# Side-chain substitutions in a minibinder against a Pedobacter tRNA methyltransferase

The starting design is a helical minibinder of 80 residues directed at tRNA (guanine(46)-N(7))-methyltransferase from Pedobacter, or possibly one domain of it. All structures and outcomes here are computed, not measured, and real binding may differ.

Target: MEQEITMIDNFSSDAAFDSLYSLRAQQLSSIHWTPIEVAKKAAAYLTGGPAGKNILDIGSGVGKFCIVGGHIFPDHIFHGVEQRKALIDEAIIAQNATNTPNVHFIHANFNELDMDKYDHIYFYNSFSENLFHYKPIDNLIDCSEAIYNEYLSLFYEILEDKPSGTRVATFHCDDNYIPPSYKRVQHVTGESLKLWIKQ

Starting design: NEEARKFAKEVYLRDYGSGKEVAEALEKLYEIAKNSEGEDKELFKAYLEKVLYHAAQRFHKEGNMESFRKLAEKLEEVLQ

Computed backbone of the complex, before any changes:
């Protein structure tokens, strides 16, 4: 028997964490993967209040934010909603491999969720994939823009409806999609990770 | 090398004020990826792709998706 199975610390780097996933999953979601240090910072902010809060990742992909956050903050509950079944399947495999029982994945469109169940929100703007077709995909741009605008409008309405004290962390999200009822908590000029609190 | 890896990560973590600014950053990352080999090339291609996808929202906000598509086509040589 191998005297010690050398355990890769999947949380030590992006490369170590991303090795949990198949090459196909890495290709399918390469543009939506939260860097591990961003996930740590966002999770720390979203868990900064009382324990036991429910944190929702809208468009969770392969679940990297949720799994990193759940590992570091076991007294909070992380939920990821994702439409693509293949990405959900990869997220569950990675969850099992990292033993993060406080993490839950929801195979659904985020417009189907009861948002009252979730206290704080992480959002990595994955909606821009509806705008991006550098491979030759003709005639999709008009529908893609309509889908993009619809999802951002819904995101705005969800945030508007949350109670005072709601914490939001956004990554690569234009400030225009955050309602003026939210205040930027920490200003770091030019940083894509932004931290918000509802007034 | 370490400097290039640090640069690529900083480009990805940065919020750009215009399509032009993100396009300039993409051009630099493109040159790094083009001139790299092996695992480094795959790393820089991944960063290039990530930044390019997020640039789309900036160009969309500016009403200039035509320029975005031209930029994406130019960078496709490395992403292939």
């Amino acid at each position: 028997m191998e005297q010690e199975i050398t355990m890769i610390d999947n949380f030590s780097s992006d490369a170590a964490f991303d090795s949990l996933y198949s090459l196909r999953a890495q290709q399918l979601s390469s543009i939506h993967w939260t860097p591990i240090e961003v996930a740590k910072k966002a999770a720390a902010y979203l868990t900064g209040g009382p324990a036991g809060k429910n944190i929702l990742d809208i468009g969770s992909g392969v679940g990297k934010f949720c799994i990193v956050g759940g590992h570091i903050f076991p007294d909070h509950i992380f939920h990821g909603v994702e439409q693509r079944k293949a990405l959900i399947d990869e997220a569950i495999i990675a969850q099992n491999a990292t033993n993060t029982p406080n993490v839950h994945f929801i195979h659904a469109n985020f417009n189907e969720l009861d948002m009252d169940k979730y206290d704080h929100i992480y959002f990595y703007n994955s909606f821009s994939e509806n705008l991006f077709h550098y491979k030759p995909i003709d005639n999709l741009i008009d529908c893609s823009e309509a889908i993009y605008n619809e999802y951002l409008s819904l995101f705005y309405e969800i945030l508007e409806d949350k109670p005072s004290g709601t914490r939001v962390a956004t990554f690569h999200c234009d400030d225009n999609y955050i309602p003026p009822s939210y205040k930027r908590v920490q200003h770091v000029t030019g940083e894509s990770l932004k931290l918000w609190i509802k007034q | 090398n370490e400097e290039a890896r640090k640069f690529a990560k900083e480009v990805y973590l940065r919020d750009y004020g215009s399509g032009k600014e993100v396009a300039e950053a993409l051009e630099k990352l493109y040159e790094i990826a083009k001139n790299s080999e092996g695992e480094d090339k795959e790393l820089f291609k991944a960063y290039l792709e990530k930044v390019l996808y997020h640039a789309a929202q900036r160009f969309h906000k500016e009403g200039n998706m035509e320029s975005f598509r031209k930029l994406a086509e130019k960078l496709e040589e490395v992403l292939q």

Helix 1 of the binder and the loop after it lie against the target's Pro35, Phe171, His172 and Gly190 to Lys194. Helix 3 runs from the target's Ser30 and Ile31 toward Tyr148 and Asp174, while helix 4 covers its Leu131, Phe132 and Tyr134. Each trial is compared with the parent sequence, the best design up to that point. Substituted residues are always the binder's, and their contact partners the target's.

## 1. Positions 12, 14, 15 and 61

This trial puts tryptophan in place of both Tyr12 and Asp15, threonine in place of Arg14, and histidine in place of Lys61. Tyr12 hydrogen-bonds to the target's Trp33, Tyr124 and His172, and the Arg14 backbone to Ser192. Asp15 and Lys61 form salt bridges with Lys194 and Asp174, respectively.

The predicted effect is strongly negative, and no reliable binding mode emerges. Added bulk and lost charge pairs are plausible causes, but cannot be separated.

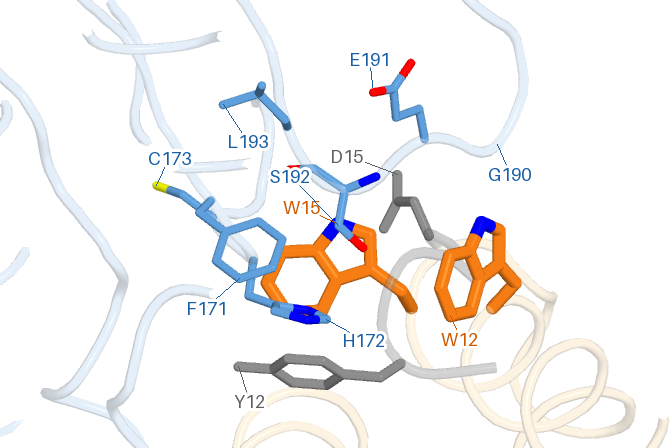
Tryptophans 12 and 15, overlaid on the parent's pose near the target's Phe171, His172 and Ser192, with old side chains gray, new ones orange and target residues blue. Each close-up shows one of several predicted models, with close polar atoms joined by dashes; the text goes by what most predictions agree on, which may be fewer bonds.

## 2. Position 13

Isoleucine is tried in place of Leu13, which rests on the target's Phe171 and hydrogen-bonds through its backbone to Ser192.

The modelled interaction gets weaker. Ile13 keeps the backbone bonds and trades Phe171 for Val38 and Glu191, an exchange that does not clearly explain the decline.

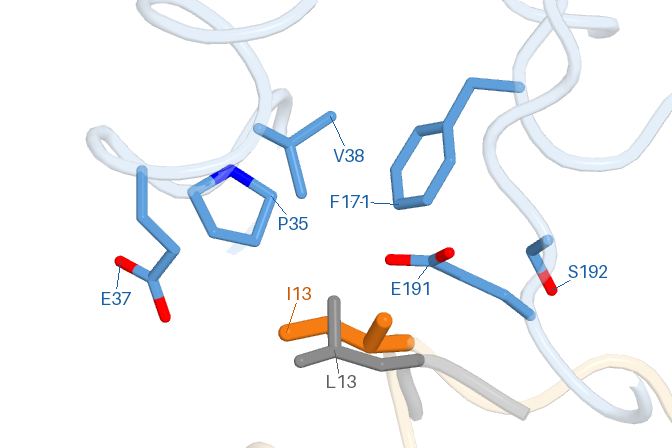
Isoleucine in place of Leu13, near the target's Val38, Phe171 and Glu191.

## 3. Position 49

Valine goes in place of Glu49, which lies against the target's Ile31 and hydrogen-bonds to Tyr134.

The substitution is predicted to be severely damaging, leaving the binder's placement uncertain. Valine is short, cannot make that hydrogen bond and suits helices less well, any of which may contribute.

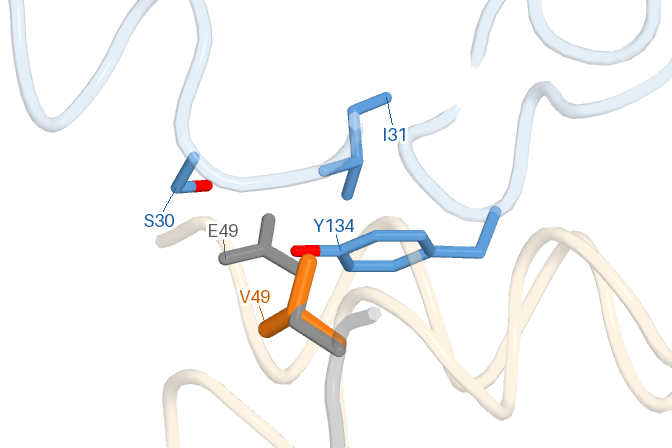
Valine in place of Glu49, overlaid on the parent's pose beside the target's Ile31 and Tyr134.

## 4. Position 65

Serine is introduced in place of Met65, a helix 4 residue touching the target's Leu131.

Predicted affinity is lower. Ser65 makes no lasting contact, and the binder's Leu79 also leaves Tyr134. A small polar side chain probably cannot replace methionine's hydrophobic cover.

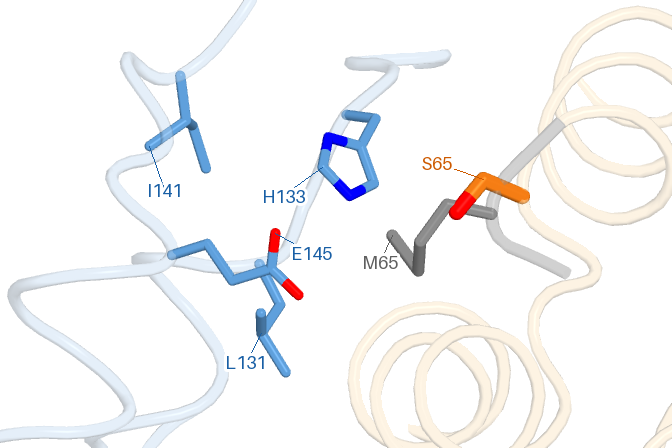
Serine in place of Met65, near the target's Leu131 and Ile141.

## 5. Position 54

Proline stands in place of His54, which hydrogen-bonds to the target's Tyr124 and sits against both it and His172.

This is predicted to be highly deleterious, with no dependable docked structure. Proline lacks a backbone amide hydrogen and likely distorts helix 3 at the center of the interface.

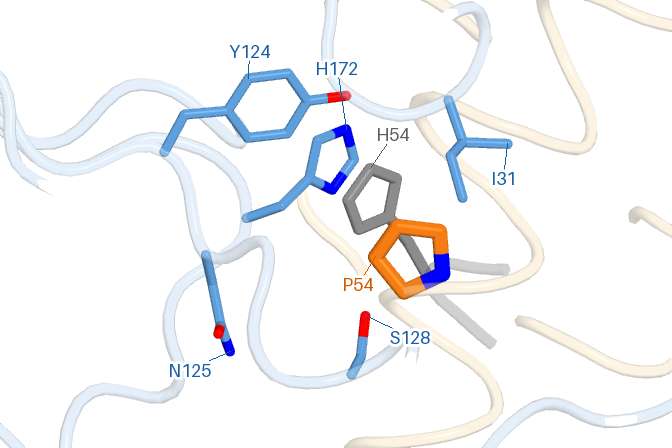
Proline in place of His54, overlaid on the parent's pose near the target's Tyr124 and His172.

## 6. Positions 9, 15, 60 and 69

The variant has glutamate in place of both Lys9 and Arg69, threonine in place of Asp15, and lysine in place of His60. Lys9 pairs with the target's Glu37 and Asp15 with Lys194. His60 contacts Leu131, Glu145 and Tyr148, and Arg69 touches Ile141.

The modelled interaction gets much weaker, and its geometry is unresolved. Glu9 could repel the target's Glu37, but this trial isolates no single cause.

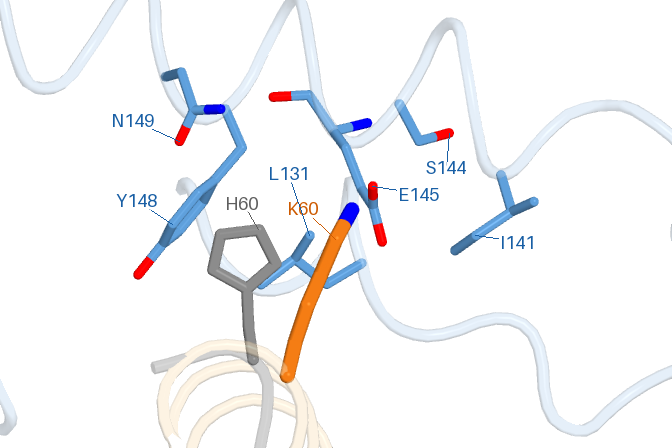
Lysine in place of His60, overlaid on the parent's pose near the target's Leu131, Glu145 and Tyr148.

## 7. Position 53

Valine is tested in place of Tyr53, whose ring meets the target's Ile31, Phe132 and Tyr134.

The substitution is predicted to be neutral, so the parent stays. Val53 loses Tyr134 but retains Ile31 and Phe132, and adds packing and a backbone hydrogen bond with Ser128. A smaller hydrophobic group apparently suffices.

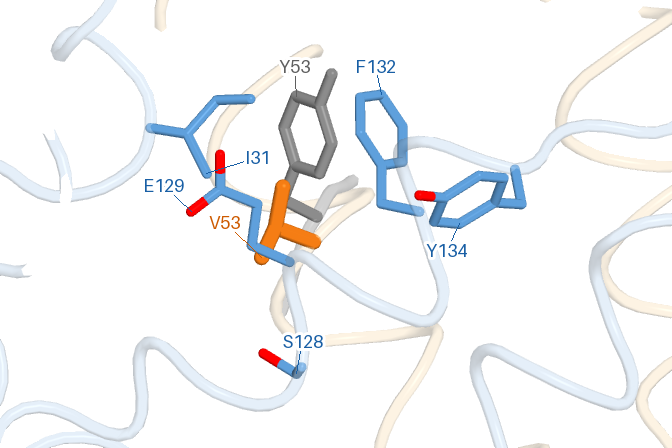
Valine in place of Tyr53, among the target's Ile31, Ser128 and Phe132.

## 8. Position 13

Here valine is in place of Leu13, the neighbor of the target's Phe171 and Ser192.

Predicted affinity is essentially unchanged, and the parent is retained. Val13 keeps the backbone bonds to Ser192 while losing Phe171. That loss alone is therefore unlikely to explain the isoleucine result in trial 2.

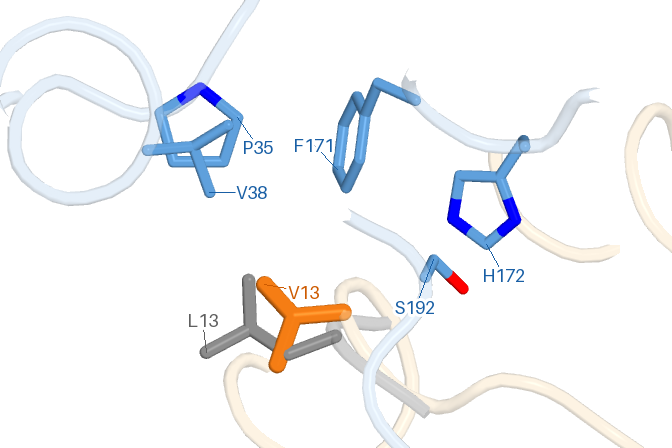
Valine in place of Leu13, near the target's Phe171 and Ser192.

## 9. Position 54

Tyrosine is introduced in place of His54, which contacts the target's Tyr124 and His172.

This is predicted to be beneficial, and the variant becomes the parent sequence. Tyr54 rests on His172 without the hydrogen bond to Tyr124. Elsewhere, the binder's Tyr12 packs against Tyr124 and its Gln57 against Asn125, while some backbone bonds to Ser192 disappear. Better packing around the larger ring may outweigh the lost polar contacts.

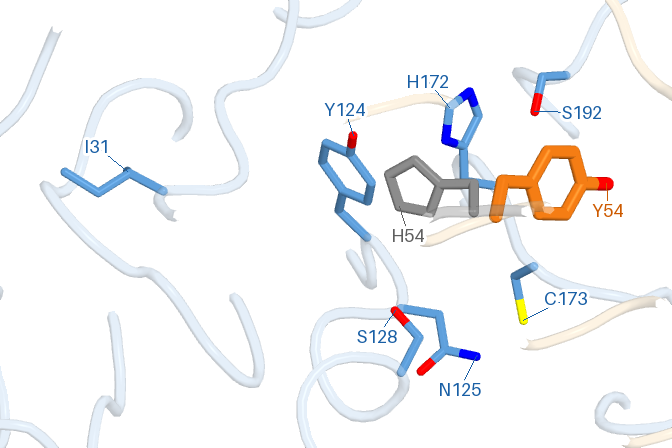
Tyrosine in place of His54, near the target's Tyr124, Asn125 and His172.

## 10. Position 56

Tyrosine goes in place of Ala56, a small helix 3 residue against the target's Leu131.

The predicted effect is strongly negative. Tyr56 reaches Ser144, Glu145 and Tyr148 and hydrogen-bonds to the Glu145 backbone. However, the binder's Tyr12, Tyr53 and Gln57 lose packing with Tyr124, His32 and Ser128, respectively. The ring probably needs more room than the site offers and shifts the binder.

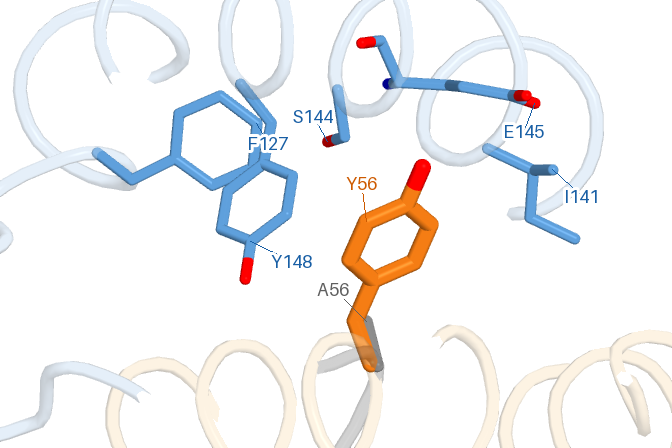
Tyrosine in place of Ala56, with the parent overlaid on the new pose, near the target's Ser144, Glu145 and Tyr148.

## 11. Position 57

Methionine is tried in place of Gln57, which touches the target's Ser128 and hydrogen-bonds to Asn125 and the His172 backbone.

The modelled interaction gets stronger, and Met57 is carried forward. It lies along His172, Cys173, Asp174 and Tyr177, while the binder's Lys9 gains a salt bridge with the target's Asp14. A flexible nonpolar chain seems to fit this surface better than an amide, despite the lost hydrogen bonds.

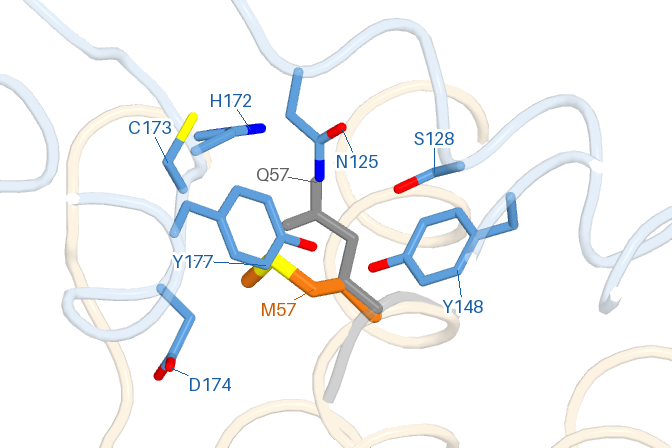
Methionine in place of Gln57, near the target's His172, Cys173, Asp174 and Tyr177.

## 12. Position 60

The only substitution is lysine in place of His60, which nestles among the target's Leu131, Glu145 and Tyr148.

Predicted affinity is far lower, and no convincing complex forms. Although lysine might pair with Glu145, the site appears to prefer a compact ring to a long charged chain. This substitution may also have been enough to account for trial 6.

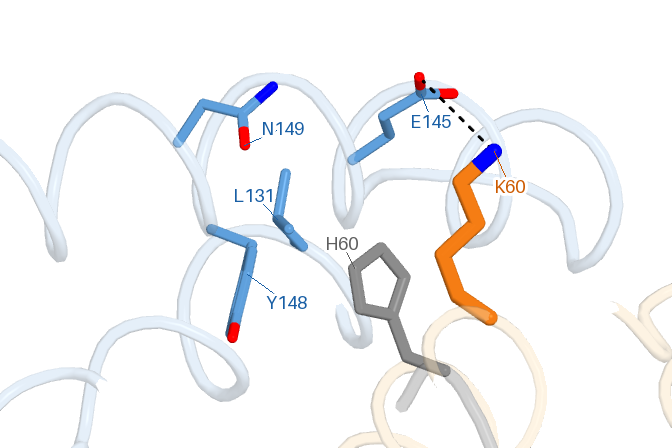
Lysine in place of His60, near the target's Leu131, Glu145 and Tyr148.

## 13. Position 50

Valine stands in place of Lys50, which contacts the target's Ser30 and Trp33 and hydrogen-bonds to the Ser30 backbone.

The substitution is predicted to be tolerated without gain and is not adopted. Val50 touches only Ser30, suggesting that lysine's charge and hydrogen bond are dispensable.

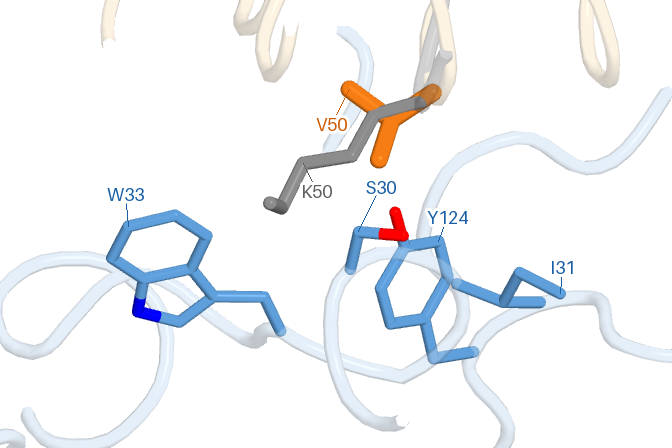
Valine in place of Lys50, beside the target's Ser30 and Trp33.

## 14. Positions 52, 61, 69 and 79

This trial combines tyrosine in place of Leu52, alanine in place of Lys61, glycine in place of Arg69, and isoleucine in place of Leu79. Leu52 touches the target's Phe132 and Leu79 its Tyr134. Lys61 pairs with Asp174, and Arg69 with Asp138 while also touching Ile141.

The set is predicted to be deleterious. Tyr52 and Ala61 keep their packing partners, but both salt bridges vanish, and Gly69 and Ile79 lose steady contact. A looser helix 4 is one possible cause.

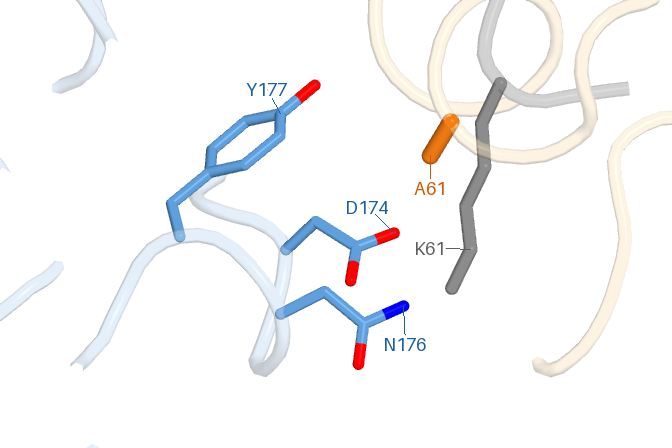
Alanine in place of Lys61, near the target's Asp174 and Tyr177.

## 15. Position 57

Serine goes in place of Met57, which spans the target's His172, Cys173, Asp174 and Tyr177.

The predicted effect is negative. Ser57 hydrogen-bonds to Asn125, as glutamine did, but gives up methionine's contacts. Together with trial 11, this suggests that filling the space matters more than bonding to Asn125.

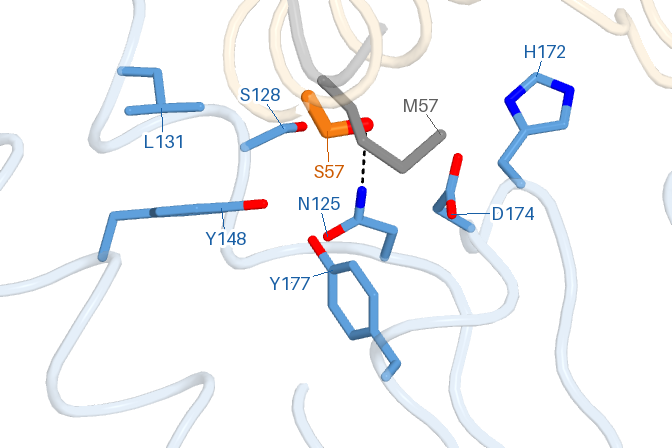
Serine in place of Met57, near the target's Asn125, His172 and Tyr177.

## 16. Positions 13, 50, 61 and 73

The variant has isoleucine in place of both Leu13 and Lys61, methionine in place of Lys50, and aspartate in place of Glu73. Leu13 contacts the target's Pro35, Phe171 and Ser192, and Lys50 its Ser30 and Trp33. Lys61 pairs with Asp174, while Glu73 only grazes Pro136.

The combination is predicted to be advantageous and becomes the parent sequence. Met50 keeps the packing on Ser30 and Trp33, and Ile61 covers Asp174 and Tyr177. Ile13 retains only its backbone bond to Ser192, and Asp73 has no persistent partner. Replacing the lysines with nonpolar groups may help, but no substitution can be credited individually, and Ile13 alone was unfavorable in an earlier parent.

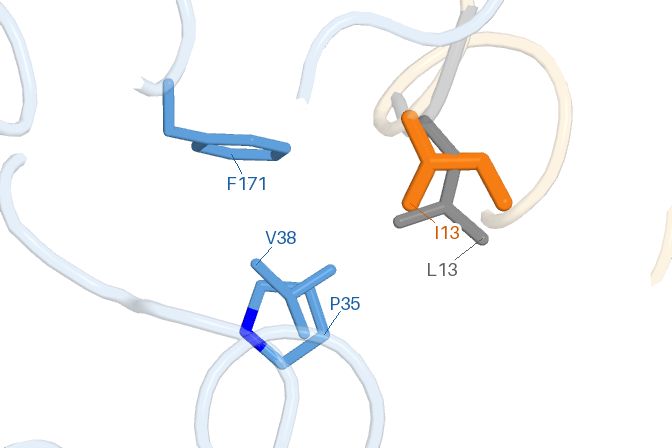
Isoleucine in place of Leu13, near the target's Pro35, Val38 and Phe171.

## 17. Positions 9, 15, 54 and 57

This trial puts arginine in place of Lys9, asparagine in place of both Asp15 and Tyr54, and phenylalanine in place of Met57. Lys9 and Asp15 pair with the target's Asp14 and Lys194, respectively. Tyr54 and Met57 both lie on His172, with Met57 extending to Tyr177.

Predicted affinity is much lower, with no well-defined binding mode. Disturbed packing around His172 and the loss of Asp15's charge are both candidate explanations.

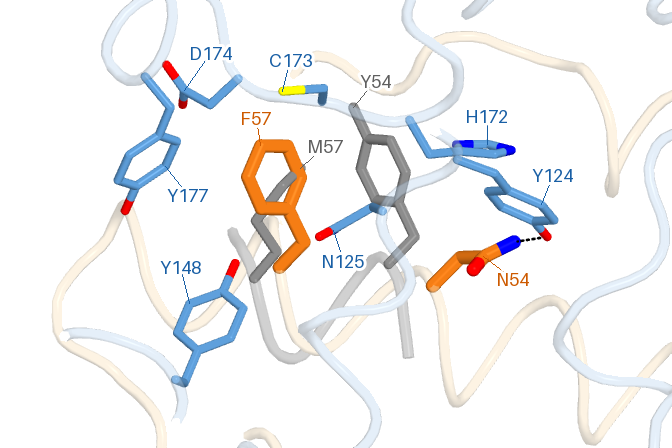
Phenylalanine in place of Met57 and asparagine in place of Tyr54, near the target's His172 and Tyr177.

## 18. Positions 12, 53, 69 and 80

The substitutions are arginine in place of Tyr12, isoleucine in place of Tyr53, leucine in place of Arg69, and lysine in place of Gln80. Tyr12 contacts the target's Trp33, Pro35, Tyr124, Phe171 and His172, and Tyr53 its Ile31, Ser128, Glu129 and Phe132. Arg69 now has no steady partner, and Gln80 brushes Tyr134.

The modelled interaction gets weaker, so the parent stands. Arg12 takes over the binder's salt bridge to the target's Asp14 from Lys9, but loses Trp33, Tyr124 and Phe171. Ile53 preserves its packing, Leu69 skims Phe132, and Lys80 makes no stable contact. Removing the Tyr12 ring is a plausible cause, though it is not tested alone.

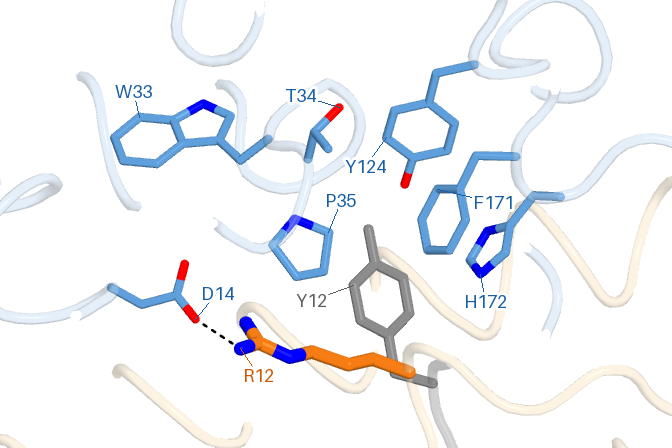
Arginine in place of Tyr12, near the target's Asp14, Pro35, Tyr124 and Phe171.

## The best design and what the target favors

The best design comes from trial 16 and carries Ile13, Met50, Tyr54, Met57, Ile61 and Asp73. Its interface is modelled with confidence, and its predicted affinity is far higher than that of the starting design.

Final design: NEEARKFAKEVYIRDYGSGKEVAEALEKLYEIAKNSEGEDKELFKAYLEMVLYYAAMRFHIEGNMESFRKLADKLEEVLQ

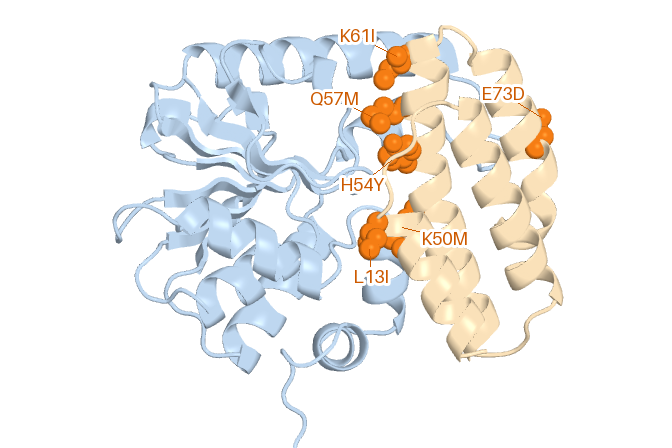
The final complex, with the target pale blue, the binder pale orange and side chains that differ from the start as orange spheres.

The predictions favor close, largely nonpolar packing from helix 3. Single substitutions support tyrosine at binder position 54 against the target's His172, and methionine at 57 reaching toward Tyr177. They also favor keeping a small residue at 56, histidine at 60 beside Tyr148, glutamate at 49 beside Tyr134, and methionine at 65, although Met65 is not among the final contacts. Positions 13, 50 and 53 each accept valine.

Evidence from combined substitutions is less direct. It is consistent with nonpolar side chains at 50 and 61, with Tyr12 bridging the target's Pro35, Tyr124 and Phe171, and with Asp15 paired to its Lys194.

The predictions disfavor proline at 54, a bulky ring at 56, lysine at 60, valine at 49, and serine at 57 or 65. Near the target's His172, a side chain that fills the available space is expected to serve better than one that offers only a hydrogen bond.